# Side-chain chemistry of a minibinder for Blastocystis LSm5

An exposed strand offers backbone hydrogen bonds to almost any partner strand, but a binder must also accommodate the nonpolar and charged side chains around it. The site on U6 snRNA-associated Sm-like protein LSm5 from Blastocystis posed this problem. All structures were predicted, and each outcome came from comparing computed interfaces rather than from measurement.

Target sequence: MSNTVVPLELIDKSIGARISIITKGDTEFSGILRGFDEYLTMVLEDVTELKYTSEGVTRSKRSSILLNGKNICMLIPGGIEDHEEKN

Starting binder: MKKRRVAVFVNGKVVMGTTDELLEKIDEIMELVKEEPVDPGSKLTIEEGEELPDLFILINGVPPHLRERVKRALRKAIEKVKREEEEALRQ

Initially, binder strand 3 paired with target N3 and V5, strand 4 paired with target C73 and L75, and helix 2 covered target M74. Substituted positions below always belong to the binder.

## Round 1

The substitutions were E to S at loop position 47, which grazed target N3, and I to T at position 57 in strand 4, which lay against target M74. They were predicted to be tolerated, and the starting design remained the current lead. S47 had no lasting contact, while T57 still met target M74, perhaps because threonine retains isoleucine's branched shape.

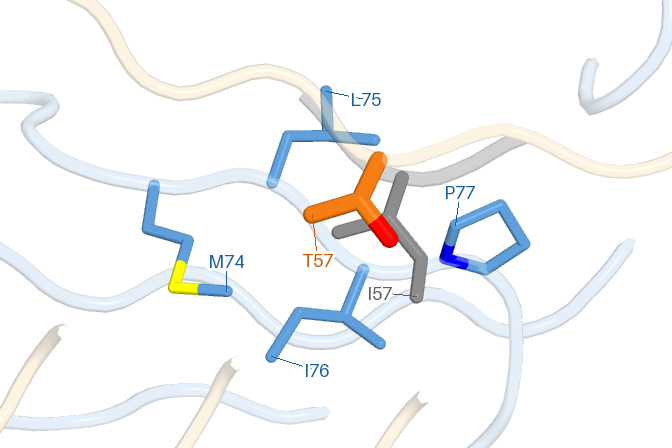
I to T at position 57 near target M74 and I76, with the old side chain gray, the new one orange and target residues blue. Dashes in these pictures mark polar contacts in a single prediction; the text counts only contacts that most of the models share.

## Round 2

This round combined I to E at position 59, P to L at 63, H to N at 65 and R to F at 69. I59 had touched target M74, P63 had met target K24 and C73, and H65 and R69 had made polar bonds to target D26. The variant ranked far worse and could not be placed reliably. A charge beside methionine and the removal of aspartate's partners were plausible causes.

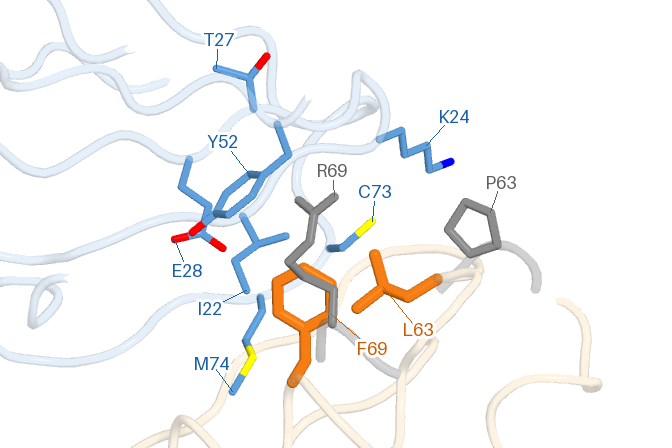
R to F at position 69 and P to L at 63, overlaid on the earlier pose near target K24, Y52 and C73.

## Round 3

K to L at position 43, P to M at 63 and K to R at 80 altered residues touching target T4, K24 and E81, respectively; R to A at 72 altered one without a steady partner. The ranking hardly moved. L43 and M63 lost their contacts and R80 only skimmed the target, suggesting that the original contacts were dispensable.

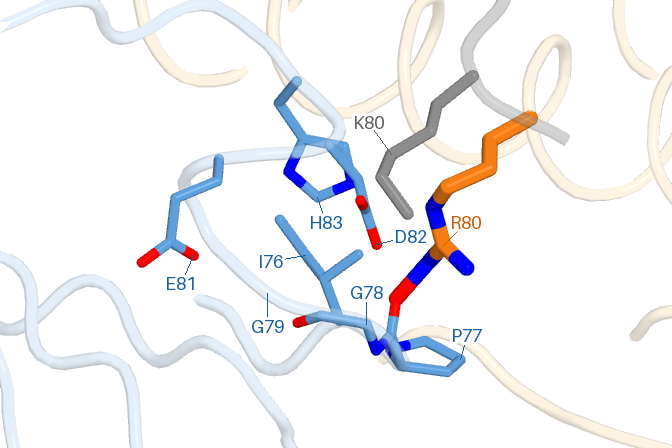
K to R at position 80 near target P77, E81 and D82.

## Round 4

The variant carried F to I at position 9, L to K at 44, L to I at 52 and L to F at 55. The first three had contacted target V5, while L55 had no regular partner. The set was predicted to be harmless. I9 and F55 met target P7 and P77, respectively, and K44 stayed paired with target V5, presumably because that bond uses the backbone.

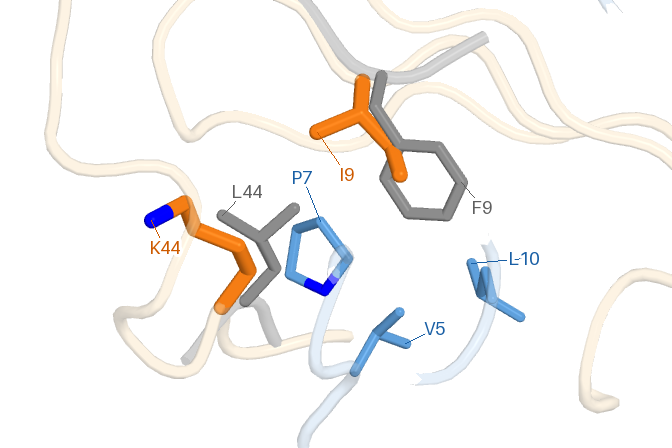
L to K at position 44 and F to I at 9 near target V5, P7 and L10.

## Round 5

L to F at position 55, previously without steady contact, accompanied P to A at 63, beside target K24 and C73. The pair came out level in the prediction. F55 again reached target P77 and A63 lost contact, so the effects may have been small or offsetting.

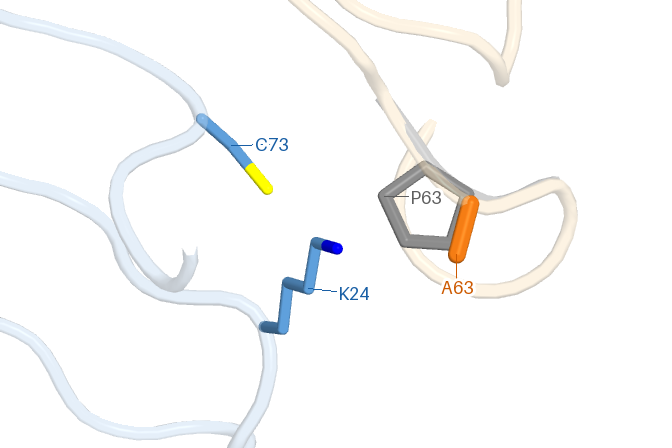
P to A at position 63 near target K24 and C73.

## Round 6

P to L at loop position 40 was paired with T to V at 45 in strand 3. The proline had rested on target L8 and L40, and the threonine on target S2. The variant came out ahead in the prediction and became the current lead. The new leucine met target P7 and L40 and kept the backbone bond to target L8, while V45 made only glancing contacts. Leucine may have suited this nonpolar patch, although neither substitution was tested alone.

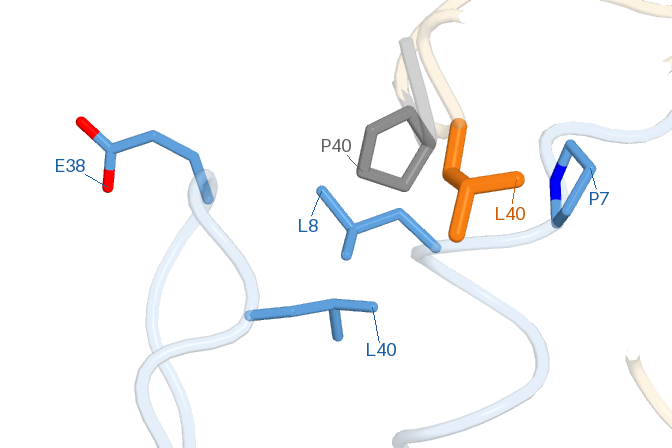
P to L at position 40 near target P7, L8 and L40.

## Round 7

The substitutions were D to P at position 39, L to F at 40, L to E at 52 and R to E at 72. D39 had no steady partner; the others had met target P7 and L40, V5 and L10, and D82, respectively. The combination was predicted to be tolerated. F40 stayed on the nonpolar patch, and a salt bridge from E52 to target K13 may have offset repulsion between E72 and target D82.

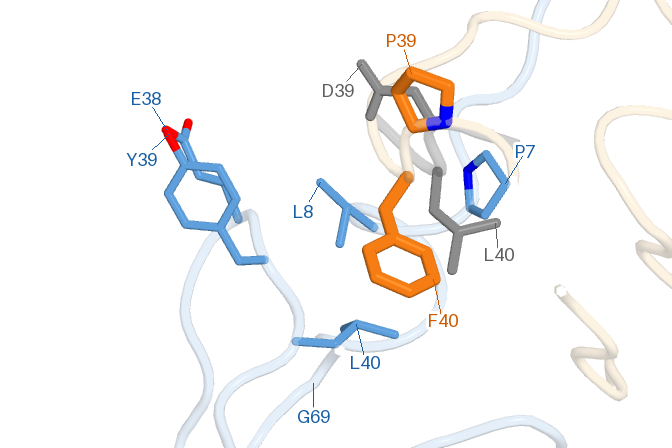
L to F at position 40 and D to P at 39 near target L8, Y39 and L40.

## Round 8

L to P at position 40, on target P7 and L40, joined R to E at 72, which had bridged to target D82. The variant ranked alongside the current lead. Proline recovered its original contacts and E72 again faced a like charge, suggesting that neither the leucine nor this bridge was essential.

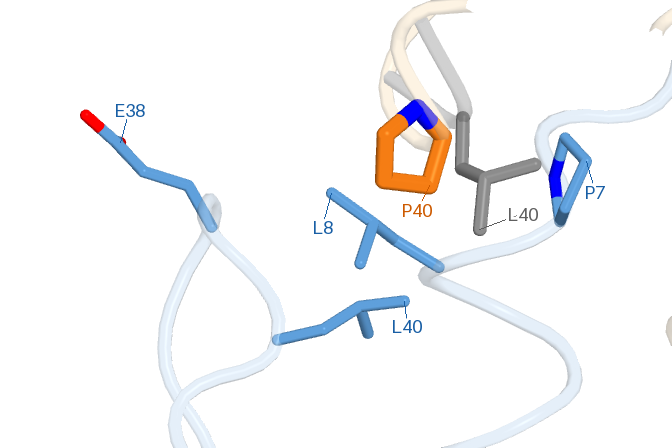
L to P at position 40 near target L8 and L40.

## Round 9

V to A at position 45 and E to K at 48, both grazing the target's N terminus, accompanied F to E at 56 and I to F at 57. F56 had covered target L10, I11, L75 and P77, while I57 had brushed target M74. The design ranked worse. E56 bridged to target K13 but kept only L10 of those partners, and F57 met target I76 and P77. Lost nonpolar coverage possibly outweighed the new charge pair.

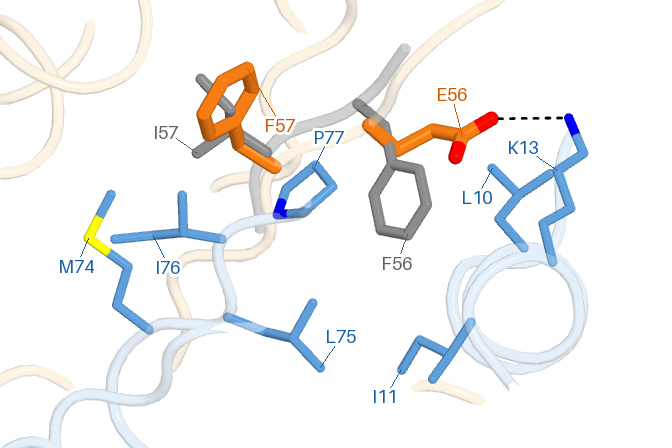
F to E at position 56 and I to F at 57 near target L10, K13 and P77.

## Round 10

L to I at position 40, on target P7 and L40, came with R to N at 83 in helix 2, which had paired with target E81. Together they were predicted to be damaging. I40 touched target L8 and L40 but lacked the backbone bond, and N83 lost the salt bridge. Either loss could have been responsible.

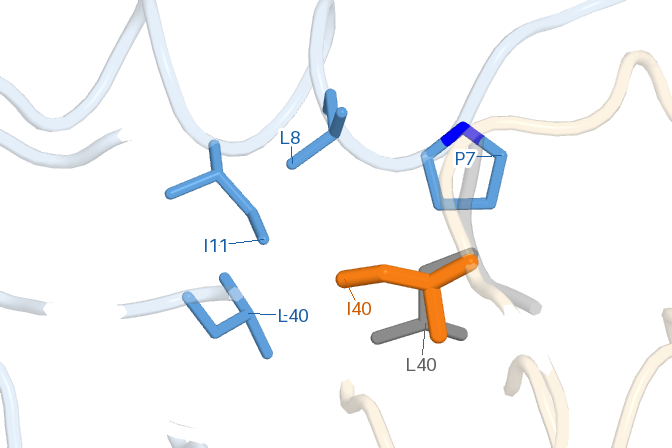
L to I at position 40 near target P7, L8 and L40.

## Round 11

L to A at position 58, paired with target L75, was combined with V to F at 70, over target M74. The variant came out far behind in the prediction. A58 kept its backbone bond and F70 spread over target I22, C73 and M74, but binder F56 lost target L75. Shrinking one side chain while enlarging another may have upset the fit between strand and helix.

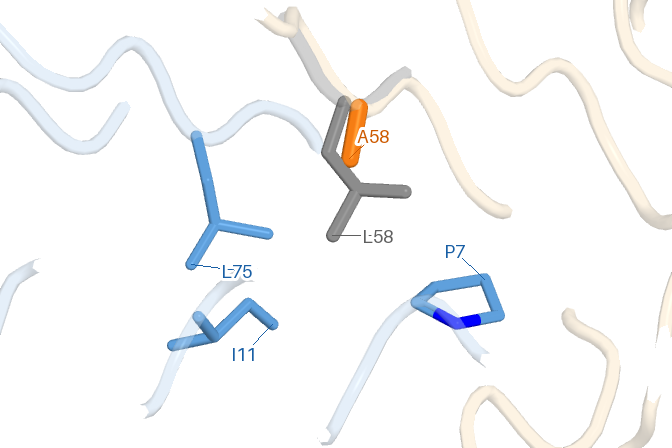
L to A at position 58 near target I11 and L75.

## Round 12

This round introduced M to P at position 1, L to M at 22, V to T at 38 and S to G at 42. Only S42 had even grazed the target, along V5 to P7. The set was predicted to be advantageous and became the current lead. None of the four gained contacts, although binder L52 met target K13 and binder I57 settled against target M74. The contacts did not clearly explain the gain.

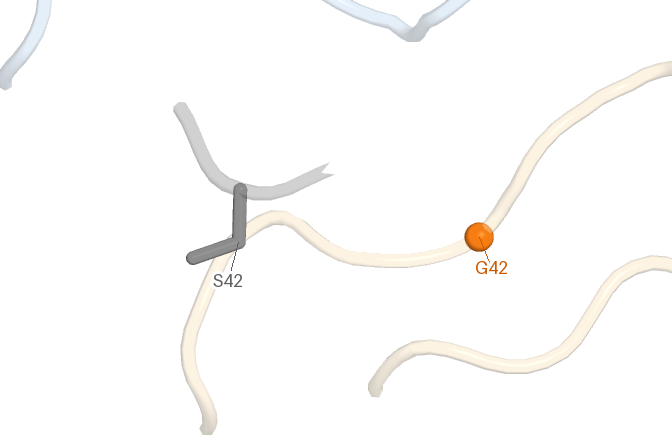
S to G at position 42, with the old binder overlaid on the new pose and no target residue near enough to draw.

## Round 13

N to Q at position 60, paired with target C73, accompanied H to F at 65, hydrogen-bonded to target D26. The pair was predicted to be harmless. Q60 kept the pairing and added a bond to the backbone of target I72, perhaps compensating as F65 traded a hydrogen bond for contact with target G25.

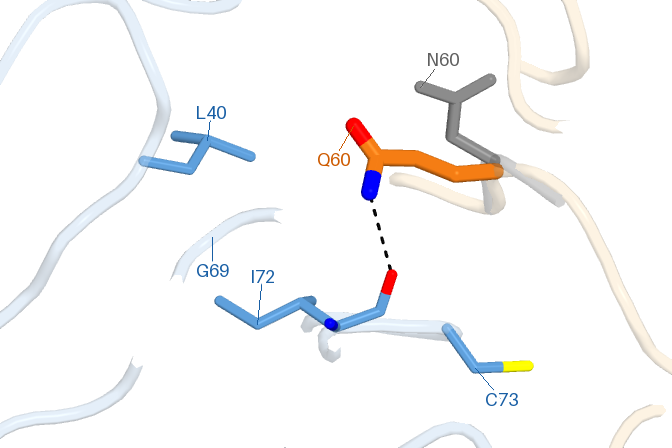
N to Q at position 60 near target I72 and C73.

## Round 14

L to I at position 40, on target L8 and L40, joined three helix substitutions: R to I at 69, A to L at 73 and K to Q at 76. R69 had engaged target I22, E28, Y52 and D82, A73 had touched target M74, and K76 had bridged to target D82. The variant ranked worse. I40 and L73 made nonpolar contacts, but I69 kept only target Y52 and the helix lost its salt bridges, a likely cost.

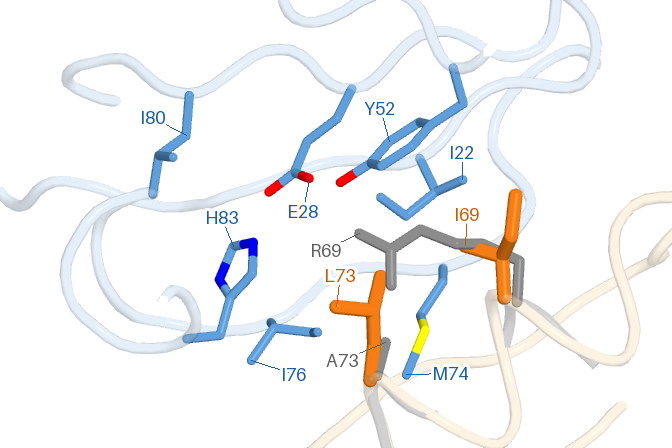
A to L at position 73 and R to I at 69 near target E28, Y52 and M74.

## Round 15

P to M at position 1, which lacked target contact, was paired with L to A at 44, backbone-bonded to target V5. The result was predicted to be harmful. A44 kept that bond and M1 gained no partner, leaving the cause unclear. Proline at the terminus or a longer side chain at 44 may have helped indirectly.

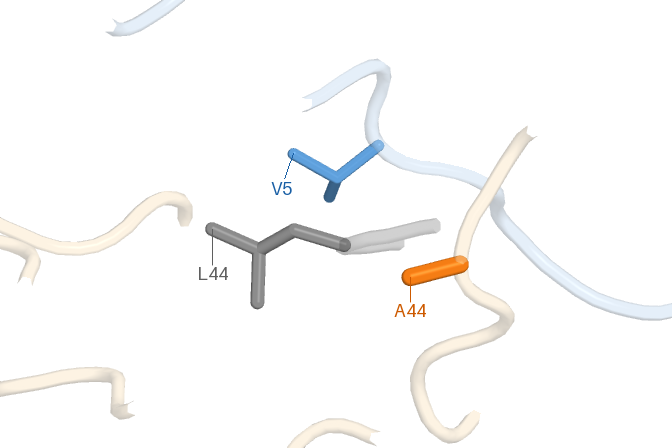
L to A at position 44 near target V5, with the old binder overlaid on the new pose.

## Round 16

The substitutions were L to D at position 40, K to Y at 43, E to L at 47 and L to P at 52. The old residues had met target L8 and L40, T4, S2 (lightly) and K13, respectively. This design came out behind in the prediction. Y43 replaced D40 on the leucine patch, L47 and P52 met target V5, and strand 3 lost its pairing. Aspartate's poor match to a nonpolar surface may have encouraged the shift.

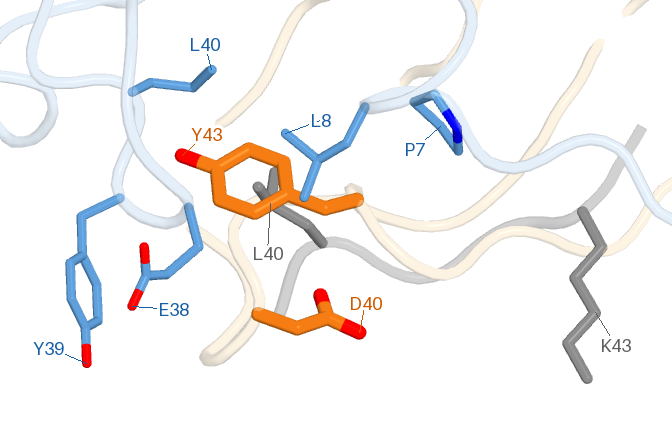
K to Y at position 43 and L to D at 40 near target L8 and L40, with the old binder overlaid on the new pose.

## Round 17

K to E at position 43, against target T4, accompanied V to T at 45, which skimmed target S2 to T4. The ranking was essentially unchanged. Contacts stayed similar, suggesting little preference for the charge at 43 or the polarity at 45.

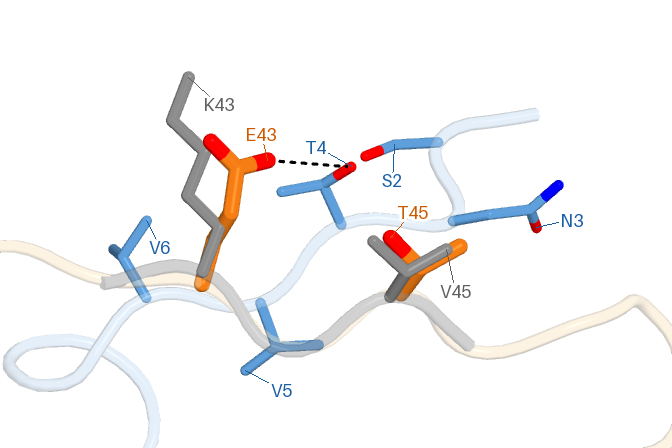
K to E at position 43 and V to T at 45 near target N3 and T4.

## Round 18

V to Y at position 45, brushing the target's N terminus, joined R to F at 69, A to M at 73 and R to S at 83. The arginines had bridged to target E28, D82 and E81, and A73 had touched target M74. The combination was predicted to be damaging. Y45 met target T4, F69 retained target I22 and Y52, and M73 added target I22 and I80. This packing apparently failed to replace the lost salt bridges.

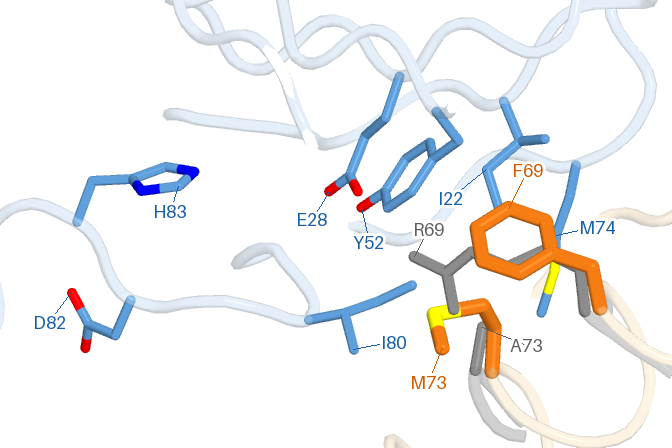
R to F at position 69 and A to M at 73 near target I22, Y52 and M74.

## The resulting design

The best design came from round 12 and ranked far better than the start. It combined P to L at position 40 and T to V at 45 with M to P at 1, L to M at 22, V to T at 38 and S to G at 42.

Final binder: PKKRRVAVFVNGKVVMGTTDEMLEKIDEIMELVKEEPTDLGGKLVIEEGEELPDLFILINGVPPHLRERVKRALRKAIEKVKREEEEALRQ

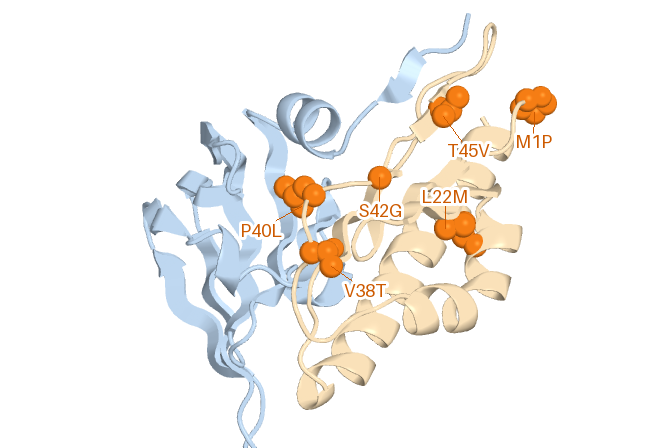
The final complex, with the target pale blue, the binder pale orange and side chains differing from the start as orange spheres.

The predictions favored backbone pairing from binder positions 44 and 46 to target V5 and N3, and from 58 and 60 to target L75 and C73. Around this pairing they favored fitted nonpolar side chains: binder F56 over target L10 and I11, L58 in strand 4, and I59 with compact V70 and A73 around target M74. Position 40 accepted leucine, phenylalanine or proline. On helix 2, they favored positive residues facing the target's acidic side chains, particularly at 69 and 83, with further bridges from 76 and 80.

Designs ranked worse when they carried acids at 40, 56 or 59, isoleucine at 40, a nonpolar residue at 69, or alanine at 58 with phenylalanine at 70. These are the choices the predictions suggested avoiding, although each was tested only alongside other substitutions.